Mutations in a nanobody against a Panacea domain protein

The target was Antitoxin SocA-like Panacea domain-containing protein.

Target sequence, possibly one domain of the protein: MNMENLADHIISVAQNNHTSISNLQLQKVMYFVLKEAIKEELFTKEELKDIYSEPFLVWAYGPVVESQYNRFKGFGSSPIIGTFKKNVNLDVLNSLILKYLEMNIFDLVNQSHEVVFWKQNKNEINGFRSNIQYKLGDL

Starting nanobody, numbered sequentially along the chain: QLQLVESGGGLVQAGGSLRLSCTASGSISLPGWFRQGPGKEREFVAVIAWSGGNTYYVDSVKGRFTISRDNAKNTLYLQMNSLKSEDTAVYYCAAIDRGDRVRRYWGKGTRVTVSS

Predicted complex (target, then binder):
């Protein structure tokens, strides 16, 4: 399992639920679902280490996994279209994914800005981006 | 080494019910049920989170299966109602060792067969 598998799984769950998902929404759902999965201890330390193959970065609209942002930047603010594979080992996350998909995207951005790590590092943002990495403990 | 022993599997007709049990030899967290159907990968079925007792289910079993635990008996349960032929699988109990949270331990499995 890796962060790309998590992204694909989230998109697939959204599409199967007949819910559209944008690139910004994907980034926020990835963040909050993983944050809550850690809090709820849904994965072992080894499983979390595998999933977190690429860190979130501190960006202006909150945490972003850069490779996954770049995959979908061509859609802009439009829904992501395509075929994406679910991962059976991530199915434990499905109810959390649906919960965050139903939340207002601006509320999710604002909530991500209230996280201590983002506040501590927001001054390193140049334009809309930084290279400041969240560790698993920073989420 | 943590040991998990499943019981309660068997043959049942579609629409019927079955209750699985899993007894652990030591302290566990995140106990759950997984299953492997014929020709399929092992899939998550249900788990109880360590904190707060929140439950999580795979979509295909929501409303039909109920996971529960009895901490005094160190036992995990899966109540399976309205069984369908696609529920036919070997069901595995799994849990994390409470002390280290490094790896998931697995039982040997119990077979459930749902006939039409």
């Amino acid at each position: 399992m890796n962060m790309e598998n998590l992204a694909d799984h989230i998109i697939s769950v959204a599409q199967n639920n007949h819910t559209s998902i944008s690139n910004l929404q994907l980034q926020k759902v990835m963040y909050f679902v993983l944050k809550e999965a850690i809090k709820e201890e849904l994965f072992t330390k080894e499983e979390l280490k595998d999933i977190y193959s690429e860190p979130f970065l501190v960006w202006a609209y909150g945490p972003v996994v850069e490779s996954q942002y770049n995959r979908f930047k061509g859609f802009g603010s439009s829904p992501i279209i395509g075929t994406f594979k679910k991962n059976v080992n991530l199915d434990v996350l499905n109810s959390l994914i649906l919960k965050y998909l139903e939340m207002n995207i601006f509320d999710l951005v604002n909530q991500s800005h209230e996280v201590v790590f983002w506040k501590q590092n927001k001054n390193e943002i140049n334009g809309f981006r930084s290279n400041i990495q969240y560790k698993l403990g920073d989420l | 080494q943590l040991q998990l022993v499943e019981s309660g599997g068997g043959l049942v007709q579609a629409g019927g019910s079955l209750r699985l049990s899993c007894t652990a030899s030591g302290s566990i967290s995140l106990p759950g049920w997984f299953r492997q159907g014929p020709g399929k990968e092992r899939e998550f079925v249900a788990v109880i989170a360590w904190s707060g007792g929140n439950t999580y289910y795979v979509d295909s079993v929501k409303g039909r299966f109920t996971i529960s635990r009895d901490n005094a008996k160190n036992t995990l349960y899966l109540q399976m109602n309205s069984l369908k032929s696609e529920d036919t699988a070997v069901y595995y109990c799994a849990a994390i060792d409470r002390g280290d949270r490094v790896r998931r331990y697995w039982g040997k499995g119990t077979r459930v067969t749902v006939s039409s």

Every statement about binding came from a prediction, and structures and outcomes alike were computed rather than measured.

The first variant combined p.Ser29Val and p.Val102Glu in the binder and was predicted to bind more tightly than the start, which could not be reliably placed on the target. Binder Glu102 now lay against target Lys45, while Val29 only grazed target Glu41. An acidic side chain plausibly suited the neighboring lysine, although neither mutation could be credited alone. This variant became the incumbent, the design on which further mutations were made.

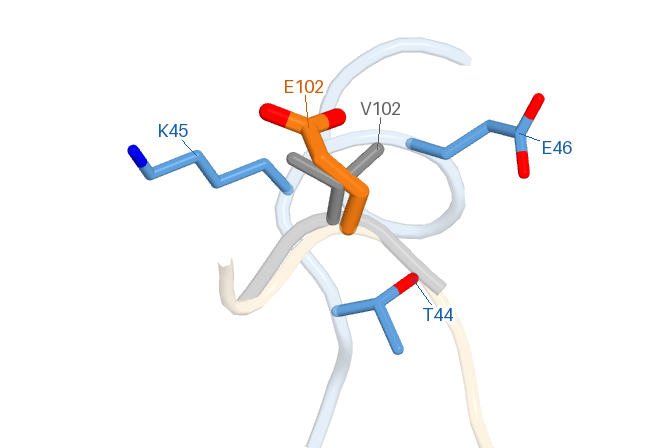
The p.Val102Glu site is shown with target Thr44, Lys45 and Glu46, the old side chain in gray, the new in orange and target residues in blue. In every panel, a dashed line is a polar contact in that particular model; the description keeps to bonds found in a majority of the models.

With p.Glu102Gln and p.Arg104Tyr, predicted affinity decreased sharply, and the incumbent stayed. Binder Glu102 had rested on target Lys45, and Arg104 had formed a salt bridge with target Glu47; the variant had no dependable binding geometry. Tyrosine cannot supply the positive charge for that bridge, a likely cost, though both positions changed together.

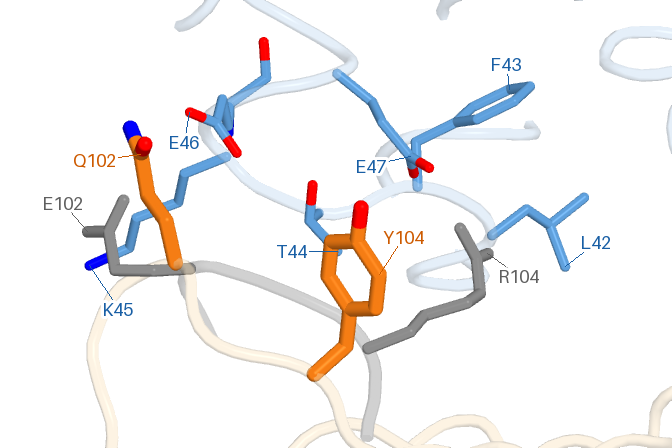
The p.Glu102Gln and p.Arg104Tyr variant is overlaid on the incumbent's pose, beside target Leu42 through Glu47.

The single mutation p.Asn54Tyr was disfavored by the calculation and was dropped. Binder Asn54 had made a hydrogen bond to target Glu40, whereas with tyrosine the placement became uncertain. The bulky ring probably could not present a donor where the short amide had.

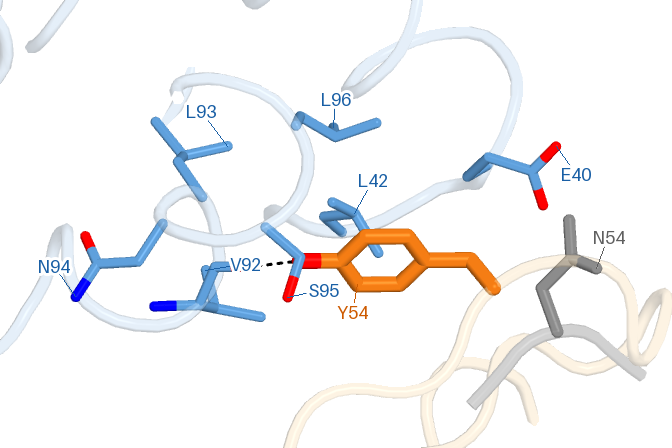
Binder p.Asn54Tyr appears with target Glu40, Leu42 and Val92 through Leu96.

A variant carrying p.Glu102Gln and p.Arg103Gln was predicted to bind more weakly than the incumbent. Binder Glu102 had met target Lys45, and Arg103 had only brushed target Thr44. With both charges removed, no convincing complex emerged, and the loss could not be assigned to either position.

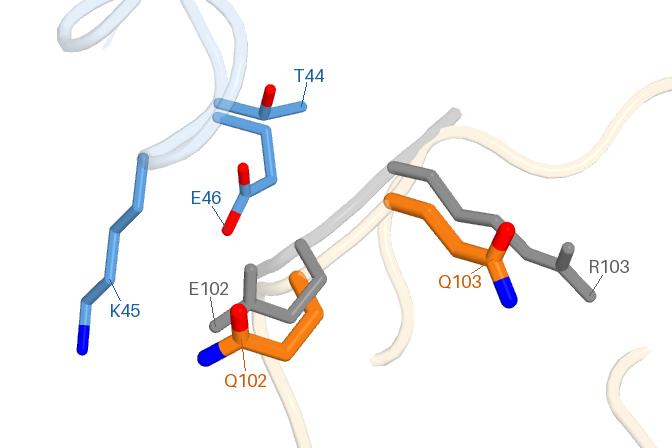
Target Thr44, Lys45 and Glu46 are drawn with p.Glu102Gln and p.Arg103Gln.

Together, p.Val29Trp and p.Arg104Leu were expected to hurt greatly. The incumbent's light contact from Val29 to target Glu41 and its salt bridge from Arg104 to target Glu47 gave way to an unresolved arrangement. A second large setback on replacing Arg104 pointed to that bridge, although the bulk of tryptophan may also have interfered.

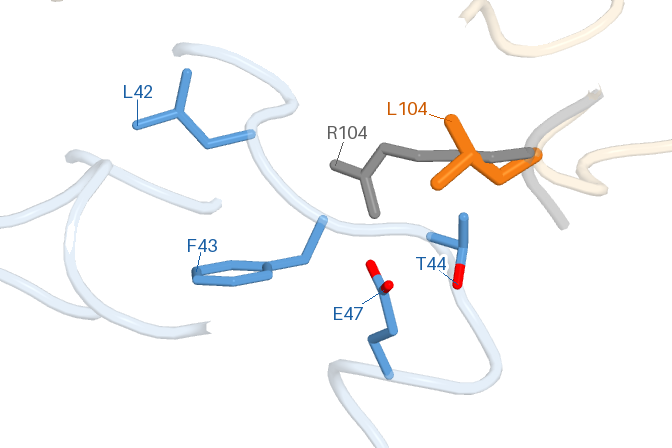
The p.Arg104Leu site is superimposed on the incumbent's pose, with target Leu42, Phe43, Thr44 and Glu47.

The pair p.Tyr56Asn and p.Glu102Asp was strongly disfavored by the calculation. Binder Tyr56 had done two jobs, hydrogen bonding to target Glu40 and covering a nonpolar patch of target Leu42, Val92 and Leu96. The variant could not be positioned with confidence. Asparagine was probably too small and polar for the patch, and shortening Glu102 may also have disturbed its contact with target Lys45.

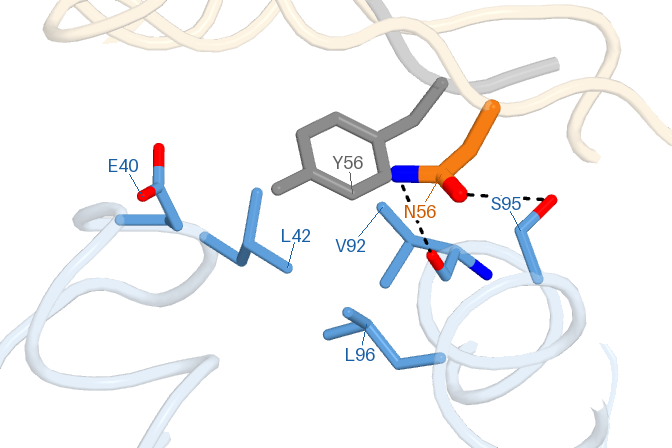
Binder p.Tyr56Asn is shown with target Glu40, Leu42, Val92 and Leu96.

On its own, p.Glu102Asn left predicted affinity about the same, so the incumbent was retained. Binder Asn102 lay against target Glu46 instead of Lys45. Elsewhere, binder Trp50 gained a backbone-to-backbone hydrogen bond with target Glu40 and contact with target Glu41. A negative charge at position 102 thus appeared dispensable, though the new contacts may have offset a loss.

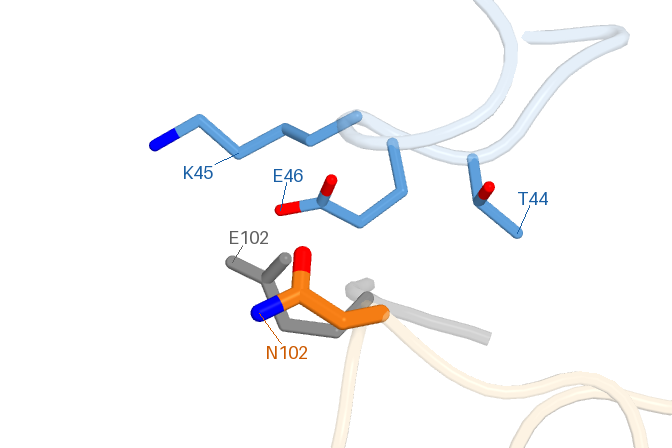
The view of p.Glu102Asn includes target Thr44, Lys45 and Glu46.

Combining p.Tyr56Arg with p.Arg104Leu gave a variant predicted to bind far more weakly. Its orientation on the target was uncertain, and either mutation could have been responsible. One put a charge where the binder's ring had covered target Leu42, Val92 and Leu96, and the other removed the charge paired with target Glu47.

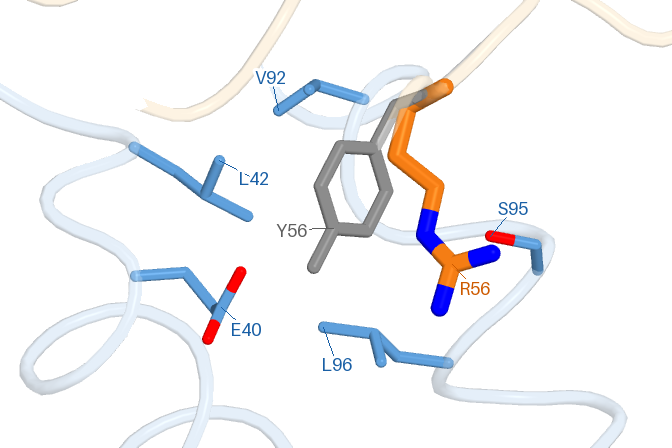
The p.Tyr56Arg site is laid onto the incumbent's pose, with target Glu40, Leu42, Val92 and Leu96.

After p.Asn54Glu, predicted affinity decreased steeply. The hydrogen bond from binder Asn54 to target Glu40 was lost along with any well-defined complex. Glutamate replaced a donor with a negative charge near another carboxylate, and repulsion could explain why it fared worse than tyrosine had here.

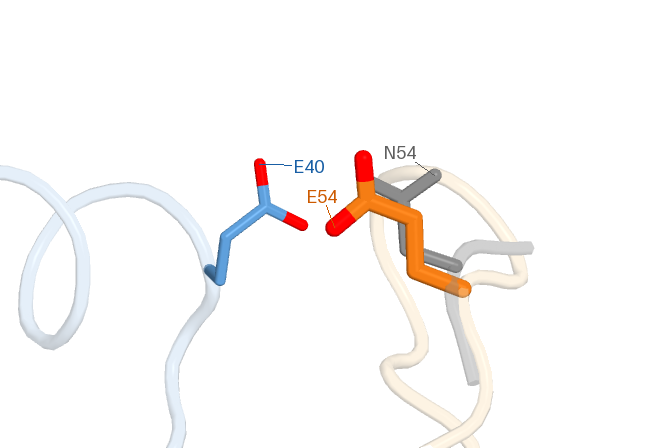
Binder p.Asn54Glu is drawn with target Glu40.

The mutation p.Glu102Ala was expected to hurt severely. Where binder Glu102 had leaned on target Lys45, alanine offered only a methyl group, and the model no longer placed the nanobody reliably. Since asparagine had been tolerated, this position seemed to need some reach or polarity more than a charge.

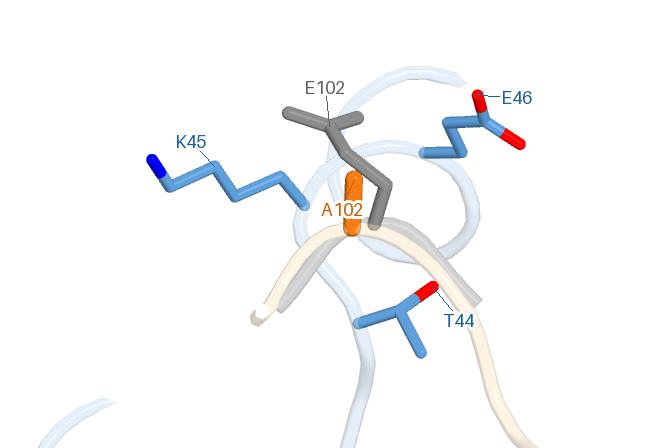
Target Thr44, Lys45 and Glu46 accompany p.Glu102Ala.

A variant with p.Tyr56Phe and p.Asp100Tyr was predicted to bind much more weakly. No trustworthy binding mode remained. Phenylalanine kept the ring of binder Tyr56 but lacked the hydroxyl for bonding to target Glu40, while tyrosine added bulk where binder Asp100 had scarcely reached target Lys45. The hydroxyl may have mattered, but this pair did not isolate it.

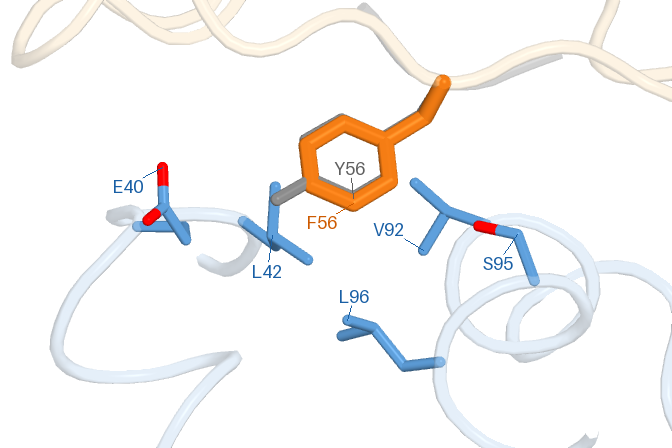
The p.Tyr56Phe site appears with target Glu40, Leu42, Val92 and Leu96.

Made alone, p.Tyr56Gln was heavily disfavored by the calculation. The binder's contacts from Tyr56 to target Glu40, Leu42, Val92 and Leu96 gave way to an ill-defined complex. This variant did isolate position 56. Glutamine can donate a hydrogen bond, so the result suggested that the ring's reach and nonpolar surface were important.

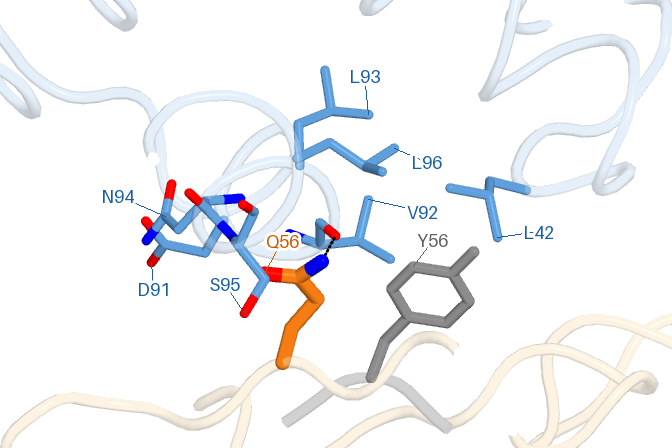
Binder p.Tyr56Gln is shown with target Leu42 and Asp91 through Leu96.

With p.Arg101Lys, predicted affinity increased, and the variant became the incumbent. Like arginine, binder Lys101 formed a salt bridge with target Glu41, lay against target Lys45 and shared a backbone-to-backbone hydrogen bond with that residue. The unchanged contacts did not explain the gain.

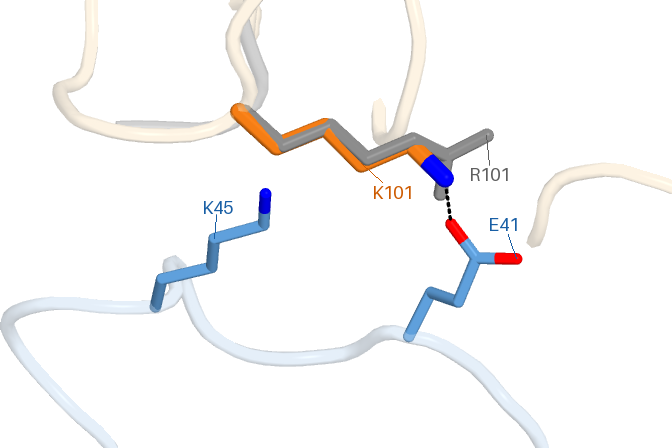
The view of p.Arg101Lys includes target Glu41 and Lys45.

The mutation p.Leu30Ser was expected to help and was carried forward. Binder Leu30 had rested against target Leu42, whereas Ser30 hydrogen bonded to the backbone of target Glu40 and Glu41. Binder Ala49 also came into contact with target Glu40. A small hydroxyl side chain apparently suited this accessible backbone better than a larger nonpolar one, and may have allowed a closer approach.

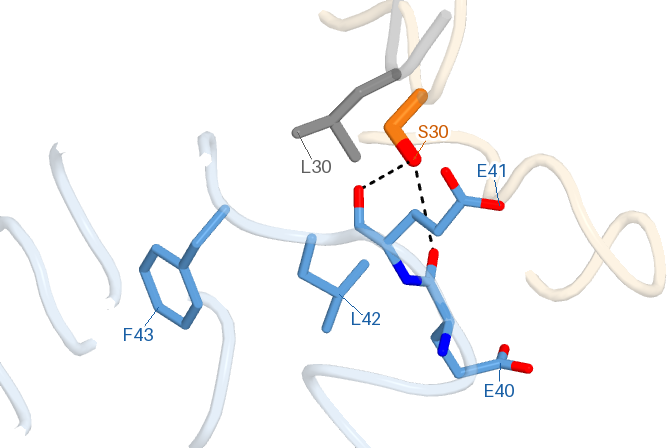
Target Glu40, Glu41, Leu42 and Phe43 are drawn with p.Leu30Ser.

The combination of p.Ile28Val and p.Gly52Ser was favored by the calculation and became the incumbent. Binder position 28 made no lasting contact with the target before or after. Gly52 had made none either, but Ser52 added a hydrogen bond to target Glu40. That bond was the likelier source of the gain, although the mutations were not tested separately.

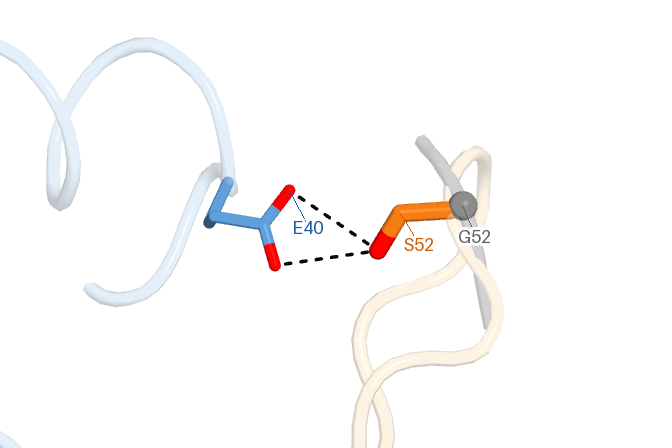
Binder p.Gly52Ser appears with target Glu40.

The mutation p.Pro31Gln made little difference to predicted affinity and was not kept. Neither residue at binder position 31 engaged the target steadily. Neighboring Ser30 lost its hydrogen bond to the backbone of target Glu40, evidently at little net cost.

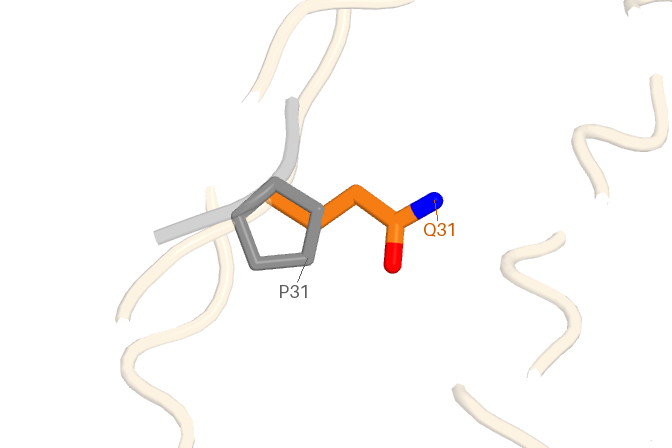
The p.Pro31Gln site is shown with no target residue near enough to draw.

The best design overall carried p.Ile28Val, p.Ser29Val, p.Leu30Ser, p.Gly52Ser, p.Arg101Lys and p.Val102Glu. It was predicted to bind far more tightly than the start, with a confidently modelled interface.

Final sequence: QLQLVESGGGLVQAGGSLRLSCTASGSVVSPGWFRQGPGKEREFVAVIAWSSGNTYYVDSVKGRFTISRDNAKNTLYLQMNSLKSEDTAVYYCAAIDRGDKERRYWGKGTRVTVSS

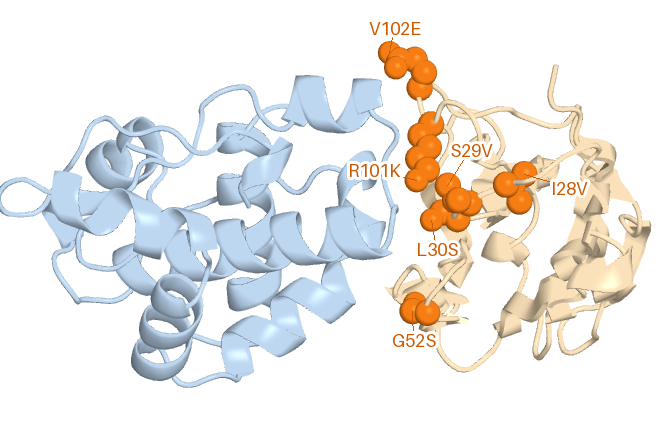
The whole final complex is shown with the target in pale blue, the binder in pale orange and side chains that differ from the start as orange spheres.

The predictions favored a binder that surrounded target Glu40 with neutral hydrogen bond donors: Ser52, Asn54 and Tyr56, with Ser30 reaching the backbone there and at target Glu41. Binder Tyr56 also covered the nonpolar patch of target Leu42, Val92 and Leu96. Positive side chains at binder positions 101 and 104 paired with target Glu41 and Glu47, respectively, with lysine preferred at 101, while position 102 accepted glutamate or asparagine. Further packing, never probed by mutation, joined binder Glu41 to target Val88, binder Phe44 to target Asp91 and Val92, and binder Ile96 to target Phe43 and Thr44. The calculations argued against an acid or a large ring at binder position 54, alanine at 102 and replacement of Tyr56. They also favored keeping Arg104, although that evidence came only from paired mutations.